The HTH OST-type domain-containing protein from Xanthomonas posed a mixed chemical problem: its site set greasy and aromatic side chains beside charged ones, on strands bordered by polar loops. A nanobody had to cover this surface without burying charges unpaired. All structures and outcomes here were computed, and remain plausible but unmeasured predictions.

Target sequence: MTSSPSSGAADQAAAPVSPKLSAEQMLSRLLTLLRTSRSVAEFTPERLHEVMGVEMDYARDGSGRYGFGEKVSRDWVHGFEVNMKKADPRLIFSFDPVVPGASPAMRDLCRVDFDQFTSELEEMGFVRERYYDSPPAAPNGGPKPSHGPWMYDSFERPGMWLQVYPRDESIGSDDAVRHSCVQMVIVG

Starting nanobody: DVQLVESGGGLVQAGGSLRLSCAASGFTIRRSIMYWGRQAPGKGREWVSLILPFSDNTAYASSVKGRFTISRDNAKNTLYLQMNNLKPEDTALYYCAKHTRFGWQEGGNSWGQGTQVTVSS

A model of the two together, with the target as the first chain:
Amino acid sequence: MTSSPSSGAADQAAAPVSPKLSAEQMLSRLLTLLRTSRSVAEFTPERLHEVMGVEMDYARDGSGRYGFGEKVSRDWVHGFEVNMKKADPRLIFSFDPVVPGASPAMRDLCRVDFDQFTSELEEMGFVRERYYDSPPAAPNGGPKPSHGPWMYDSFERPGMWLQVYPRDESIGSDDAVRHSCVQMVIVG
Amino acid sequence: DVQLVESGGGLVQAGGSLRLSCAASGFTIRRSIMYWGRQAPGKGREWVSLILPFSDNTAYASSVKGRFTISRDNAKNTLYLQMNNLKPEDTALYYCAKHTRFGWQEGGNSWGQGTQVTVSS
Repeated sequence: MTSSPSSGAADQAAAPVSPKLSAEQMLSRLLTLLRTSRSVAEFTPERLHEVMGVEMDYARDGSGRYGFGEKVSRDWVHGFEVNMKKADPRLIFSFDPVVPGASPAMRDLCRVDFDQFTSELEEMGFVRERYYDSPPAAPNGGPKPSHGPWMYDSFERPGMWLQVYPRDESIGSDDAVRHSCVQMVIVG
Repeated sequence: DVQLVESGGGLVQAGGSLRLSCAASGFTIRRSIMYWGRQAPGKGREWVSLILPFSDNTAYASSVKGRFTISRDNAKNTLYLQMNNLKPEDTALYYCAKHTRFGWQEGGNSWGQGTQVTVSS
């Protein structure tokens, strides 16, 4: 019983994605950047090139943004940007769906998961606080929940703050275990 | 499909106020970084304000800080810009946008047609 299951052009309609950084490399290098920097003011194009290992692109929309982005998988892009022209400059990292508005599975981008990423932030001396949405109004004036759903964790140390936004995922095709991935990181 | 429709612009005297609205469809503004930008005649686009997902964490251009307030109504999927103490320099076409990360088609960035604000002296 030796038939090839597929000669298989139909299953592989698109060319393979060949990113410059894996999702794991991107998140690990972002952690290195945070470990070795004191403030967002240090996130110059030269510094980001050195630490992230990619060339910076510059936005053509007059905003003054610079950063990097690429498809990291069929369904996802990853990247980061900085805008020093804002009154409160920030670095924004995110995974975004290739198809706007889609919500594809994220499990293949989740080897550095939310718990690992945030544990490393705490090891760097950030103090964590979990942030929840407002609780829904209780019908007919009954008891209301103490909080709404979890939205992000904040992190703070002198000179720098972060918000790390989770995305809940199941791991494995038949696995009921829920796992949180890193969807977005904002550094200010 | 992402769509954004701005409204609420008009002619106003210096020192007056306007509230702009941006109705969004095809995505949830609560989970997105949203911003307002503007374009004055003969100038490039200029960002004005942004708001982070799930929070009142906002940022403003220095020229509008203290006068403009960005907000959202998640139930209506609508972004707002309250503009107070308007100046002739605020005259521009104002547009909202879903922030999309740099480097992906300009991130598949989407913004509306804009709404004109004209401030007379």

Numbering ran sequentially along each chain, without an antibody scheme. Each round edited the parent, the best binder so far.

## Round 1: position 99

Histidine 99 to glycine edited a CDR3 residue that hydrogen-bonded to target Glu81 and rested against Ile92. The variant was predicted to bind far less avidly than the parent. No reliable binding arrangement emerged, probably because glycine could supply neither side-chain interaction.

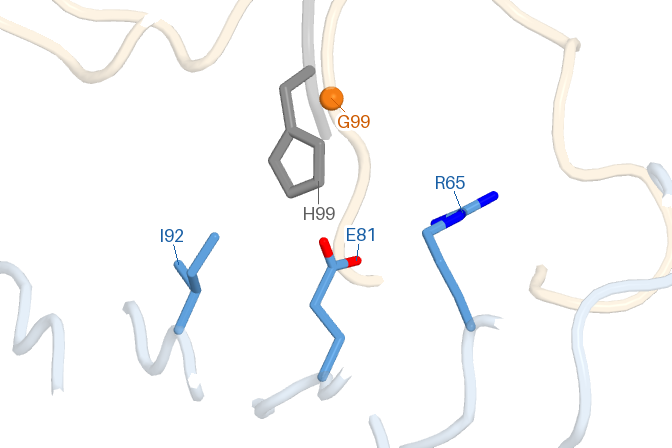
Histidine 99 (gray) to glycine (orange), with target Arg65, Glu81 and Ile92 in blue. In every panel, a dashed line is a polar contact in that particular model; the text goes by what most predictions agree on, which may be fewer bonds.

## Round 2: position 54

Phenylalanine 54 to asparagine replaced a CDR2 ring lying against target Met151 and Tyr165. Predicted affinity went down. The asparagine met target Tyr152, while binder Asn57 and Thr58 lost their hydrogen bonds to target Arg90, suggesting a disturbance along the loop.

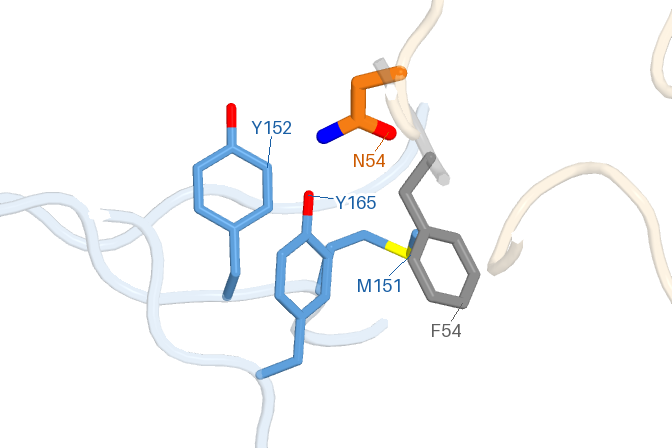
Phenylalanine 54 to asparagine, with target Met151, Tyr152 and Tyr165.

## Round 3: positions 50 and 59

Leucine 50 to methionine accompanied alanine 59 to glutamine in CDR2. The leucine had grazed target Lys86, and the alanine Asp88 and Arg90. The variant was expected to be about as able to bind as the parent, which was retained. Glutamine reached target Lys86 and the Asp88 backbone, but these contacts may only have repaid the cost of displacing water.

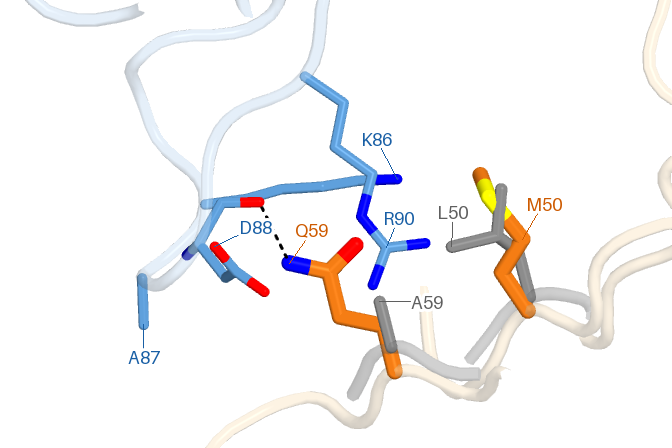
Leucine 50 to methionine and alanine 59 to glutamine, with target Lys86, Asp88 and Arg90.

## Round 4: position 53

Proline 53 to isoleucine edited a CDR2 residue that met target Tyr165 through packing and a backbone hydrogen bond. Modelled binding was severely impaired. The complex became uncertain, perhaps because the proline ring had held the loop in shape.

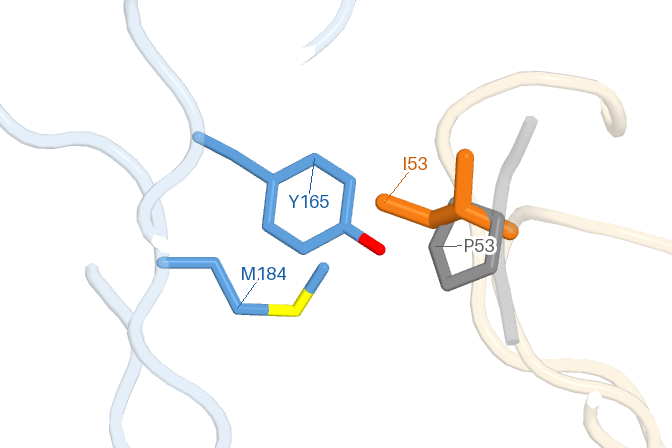
Proline 53 to isoleucine, with target Tyr165 and Met184.

## Round 5: position 102

Phenylalanine 102 to alanine shortened a CDR3 side chain covering target Asp57 to Ala59, Arg65 to Gly67, and Glu81. Once the edit was made, the predicted interaction was strengthened, and the variant became the parent.

The binder shifted, leaving the alanine skimming target Val77. Binder Trp104 moved from that valine into the vacated patch, and binder Arg101 switched its salt bridge from target Asp96 to Glu81. The small residue probably made room for a larger ring better suited to the patch.

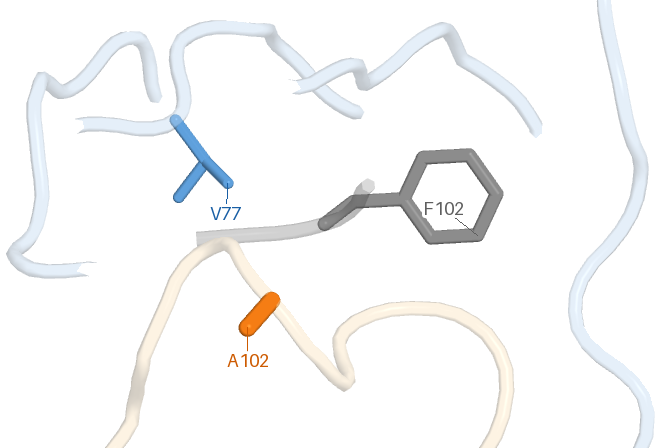
Phenylalanine 102 to alanine near target Val77, with the old binder superimposed on the new pose.

## Round 6: position 109

Asparagine 109 to aspartate added charge at a CDR3 position without persistent target contact. Under this edit, computed binding was worse. Aspartate also made no lasting contact, yet binder Arg101 and Gln105 lost hydrogen bonds to target Ser94 and Arg60, respectively. The effect was presumably indirect.

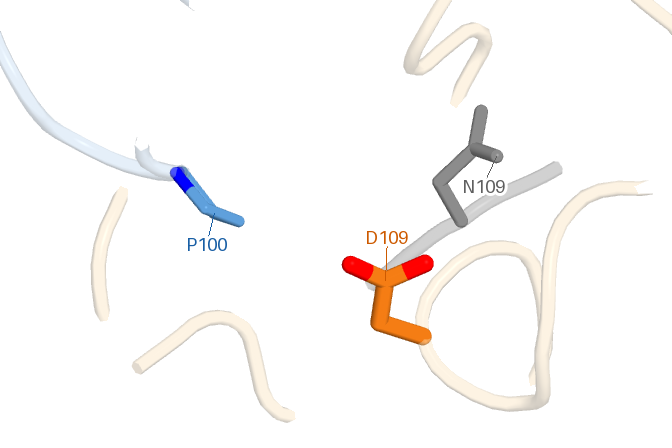
Asparagine 109 to aspartate, with target Pro100.

## Round 7: position 104

Tryptophan 104 to arginine replaced the CDR3 ring now covering target Asp57 to Ala59, Tyr66 to Phe68, and Glu81. The variant was predicted to bind far less avidly. It could not be placed reliably, suggesting that a flexible cation was no substitute for a broad ring, even near acidic residues.

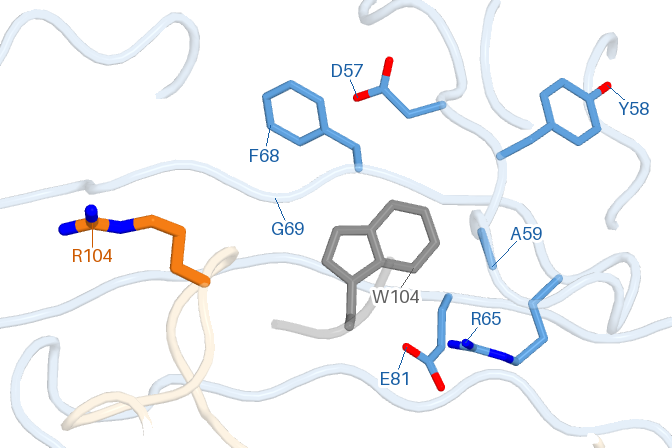
Tryptophan 104 to arginine, superimposed on the parent's pose, with target Asp57, Phe68 and Glu81.

## Round 8: position 105

Glutamine 105 to aspartate edited a CDR3 residue that touched target Ala59 and Arg60 and hydrogen-bonded to the Tyr58 and Arg60 backbones. Predicted affinity fell sharply. No dependable complex emerged, possibly because the new carboxylate was repelled by nearby target Asp57.

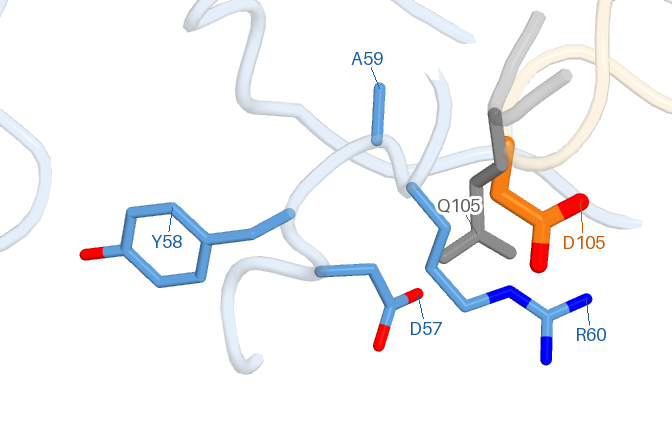
Glutamine 105 to aspartate, with target Asp57, Tyr58, Ala59 and Arg60.

## Round 9: positions 50 and 104

Leucine 50 to tryptophan came with tryptophan 104 to lysine. The leucine had brushed target Arg90, and the tryptophan had covered the patch around target Gly67. The binder was expected to be far less able to bind. Its placement was unresolved; losing the CDR3 ring was a plausible cause, although added CDR2 bulk could have contributed.

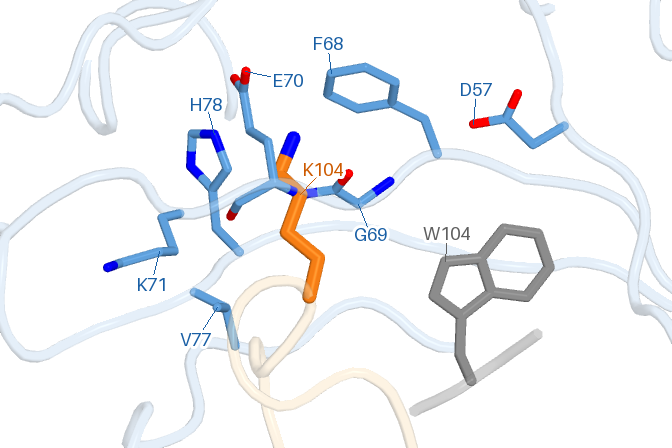
Tryptophan 104 to lysine, superimposed on the parent's pose, with target Phe68, Glu70 and Val77.

## Round 10: positions 57 and 101

Asparagine 57 to arginine was paired with arginine 101 to glycine. The CDR2 asparagine had hydrogen-bonded to target Arg90, while the CDR3 arginine lay along target Val77 to Phe80 and paired with Glu81. Modelled binding was impaired. The new arginine formed a salt bridge with target Glu156 and touched Trp161, but glycine scarcely reached Ser94 and Asp96. Lost strand coverage may have outweighed the gains.

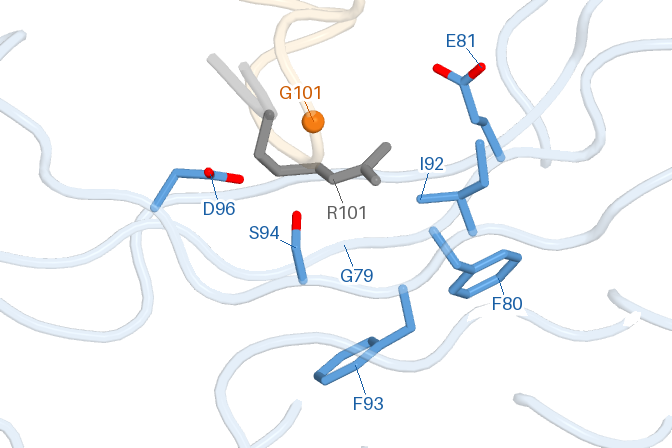
Arginine 101 to glycine, with target Glu81, Ser94 and Asp96.

## Round 11: positions 53 and 54

Proline 53 to valine and phenylalanine 54 to proline edited CDR2 where it met target Met151, Tyr152, Tyr165 and Met184. Once both were made, the predicted interaction was badly undermined. No clear arrangement remained; moving the proline may have distorted the turn.

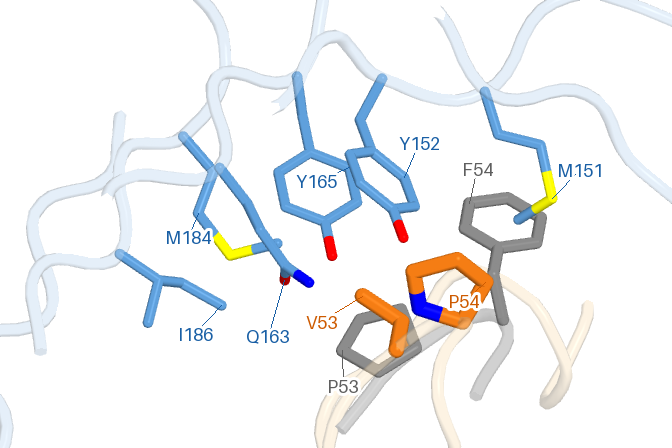
Proline 53 to valine and phenylalanine 54 to proline, with target Met151, Tyr165 and Met184.

## Round 12: positions 30 and 104

Arginine 30 to tyrosine replaced CDR1's salt-bridge partner for target Asp133, while tryptophan 104 to leucine replaced the ring over target Gly67. Under these edits, computed binding was far worse. The binder had no convincing placement, and either the lost charge or the reduced packing could have been responsible.

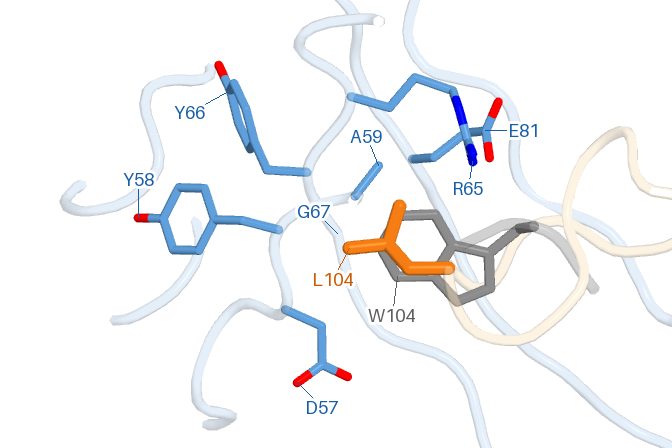
Tryptophan 104 to leucine, with target Tyr66, Gly67 and Glu81.

## Round 13: positions 101 and 104

Arginine 101 to methionine and tryptophan 104 to serine edited CDR3 residues that both contacted target Glu81 and its surroundings. The variant was predicted to bind far less avidly. Its position was uncertain, as after earlier losses of the tryptophan, so the methionine's effect could not be judged.

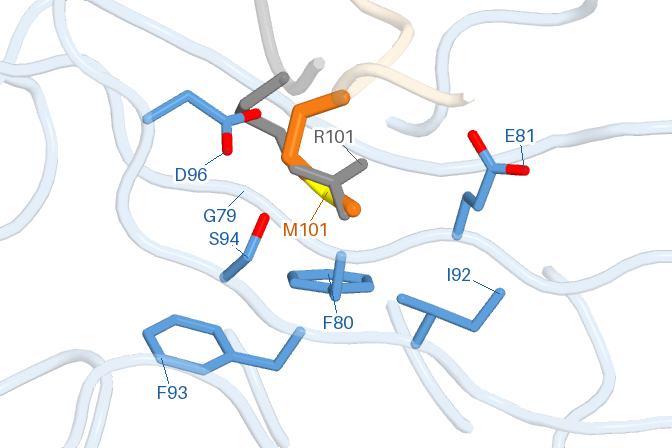
Arginine 101 to methionine, with target Gly79, Glu81 and Asp96.

## Round 14: positions 52 and 104

Leucine 52 to arginine accompanied tryptophan 104 to asparagine, changing CDR2's contact with target Ile186 and CDR3's with the Gly67 patch. Predicted affinity dropped steeply. No trustworthy complex formed, plausibly because both edits put polar groups where hydrophobic side chains had packed.

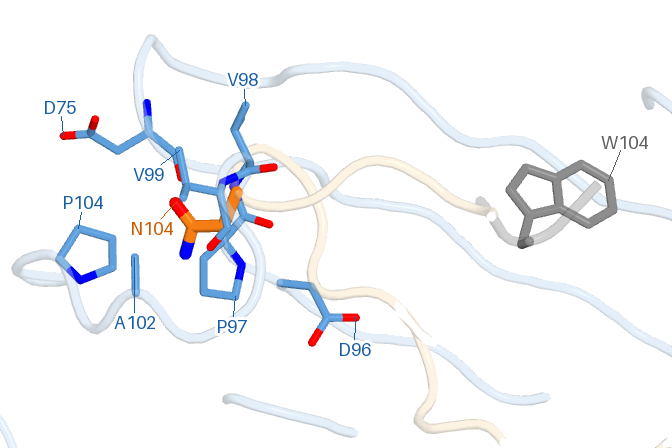
Tryptophan 104 to asparagine, superimposed on the parent's pose, with target Asp75, Asp96 and Pro97.

## Round 15: positions 101 and 105

Arginine 101 to methionine was combined with glutamine 105 to serine. The arginine had bonded to target Glu81 and Ser94, among others, and the glutamine to the Tyr58 to Arg60 loop. The variant was expected to be better able to bind, and became the parent.

Methionine lay against target Gly79, Phe80, Ile92 and Phe93, keeping the backbone hydrogen bond to Asp96. Serine touched target Glu70, and binder Trp104 gained a hydrogen bond to target Glu81. Methionine may have suited the nonpolar strand surface while tryptophan satisfied the freed carboxylate, but neither edit was tested alone.

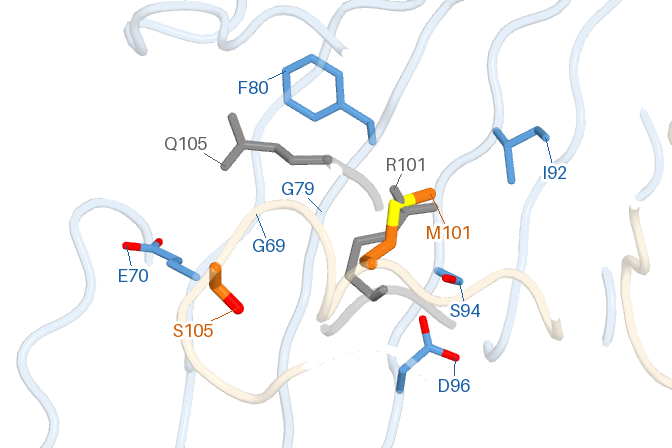
Arginine 101 to methionine and glutamine 105 to serine, with target Glu70, Phe80 and Ile92.

## Round 16: positions 99 and 101

Histidine 99 to lysine and methionine 101 to isoleucine edited the CDR3 residues that respectively hydrogen-bonded to target Glu81 and covered the adjacent strands. Modelled binding was greatly impaired. Lysine paired with target Glu81 but approached the like-charged Arg65, while isoleucine lacked methionine's packing against target Ile92 and Phe93. Repulsion and shorter reach may both have mattered.

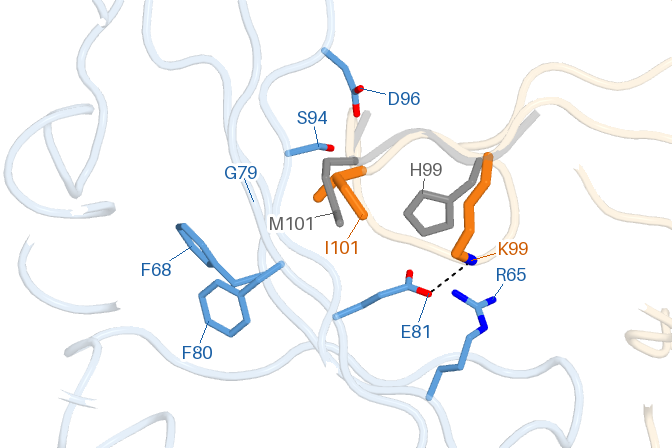
Histidine 99 to lysine and methionine 101 to isoleucine, with target Arg65, Phe80 and Glu81.

## Round 17: positions 54 and 105

Phenylalanine 54 to glycine came with serine 105 to proline. The ring had touched target Met151, Tyr152 and Tyr165, and the serine Glu70. Once both edits were made, the predicted interaction was strengthened, and the variant became the parent.

Glycine only brushed target Met151. Proline settled against target Asp57 and Arg60, restoring a backbone hydrogen bond to the latter, which also regained its salt bridge with binder Glu106. Proline may have steadied CDR3, offsetting packing lost by binder Met101, although the two edits' contributions were not separated.

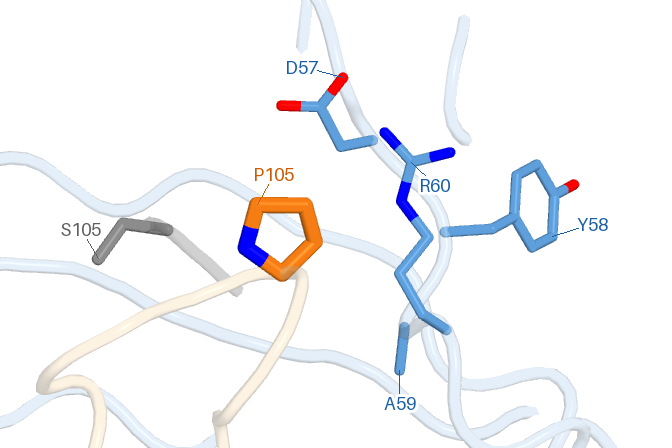
Serine 105 to proline near target Asp57 and Arg60, with the old binder superimposed on the new pose.

## Round 18: positions 31 and 100

Arginine 31 to glutamate in CDR1 joined threonine 100 to valine in CDR3. The arginine had rested on target Met151, and the threonine had grazed Asp96. Under these edits, computed binding was far worse. Glutamate held no stable contact, and valine pressed against target Asp96. Repulsion from target Asp133 or a greasy group covering a carboxylate could have explained the decline.

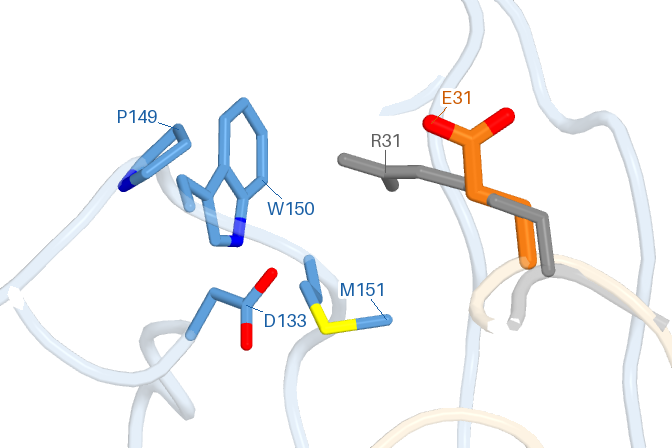
Arginine 31 to glutamate, with target Asp133, Trp150 and Met151.

## What the predictions favored

The round 17 variant ranked best, with a confidently modelled interface and far better predicted binding than the start. It carried phenylalanine 54 to glycine, arginine 101 to methionine, phenylalanine 102 to alanine and glutamine 105 to proline.

Final nanobody: DVQLVESGGGLVQAGGSLRLSCAASGFTIRRSIMYWGRQAPGKGREWVSLILPGSDNTAYASSVKGRFTISRDNAKNTLYLQMNNLKPEDTALYYCAKHTMAGWPEGGNSWGQGTQVTVSS

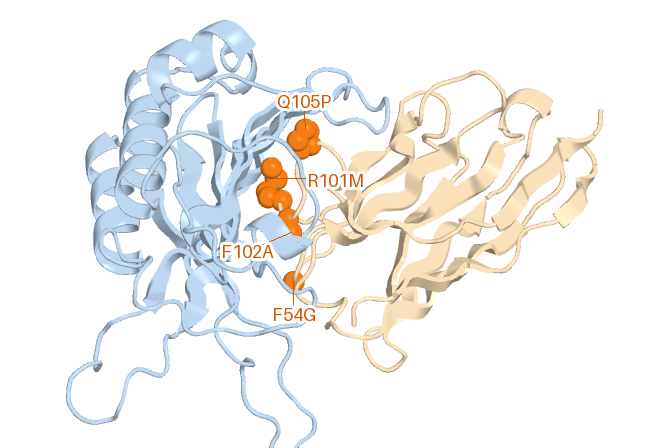
The final complex, with the target pale blue, the binder pale orange and side chains differing from the start as orange spheres.

The predictions favored an interface carried mainly by the binder's CDR3: tryptophan at 104 over the target's Gly67 patch, a small residue at 102 to leave it room, and histidine at 99 bonding to target Glu81. Methionine at 101 on the strands and proline at 105 beside target Arg60 were each favored within paired edits, with binder Glu106 matching that arginine's charge.

Around this core, the best design kept binder Pro53 on target Tyr165, hydrophobic binder Ile33 and Leu52 on target Ile186, and binder Arg30 and Arg31 by target Asp133 and Met151. It needed no ring at binder position 54. The predictions disfavored replacing binder Trp104 or Pro53, glycine at 99, asparagine at 54, and aspartate at 105 or 109. Paired edits also argued, less directly, against glutamate at 31, lysine at 99 and glycine at 101.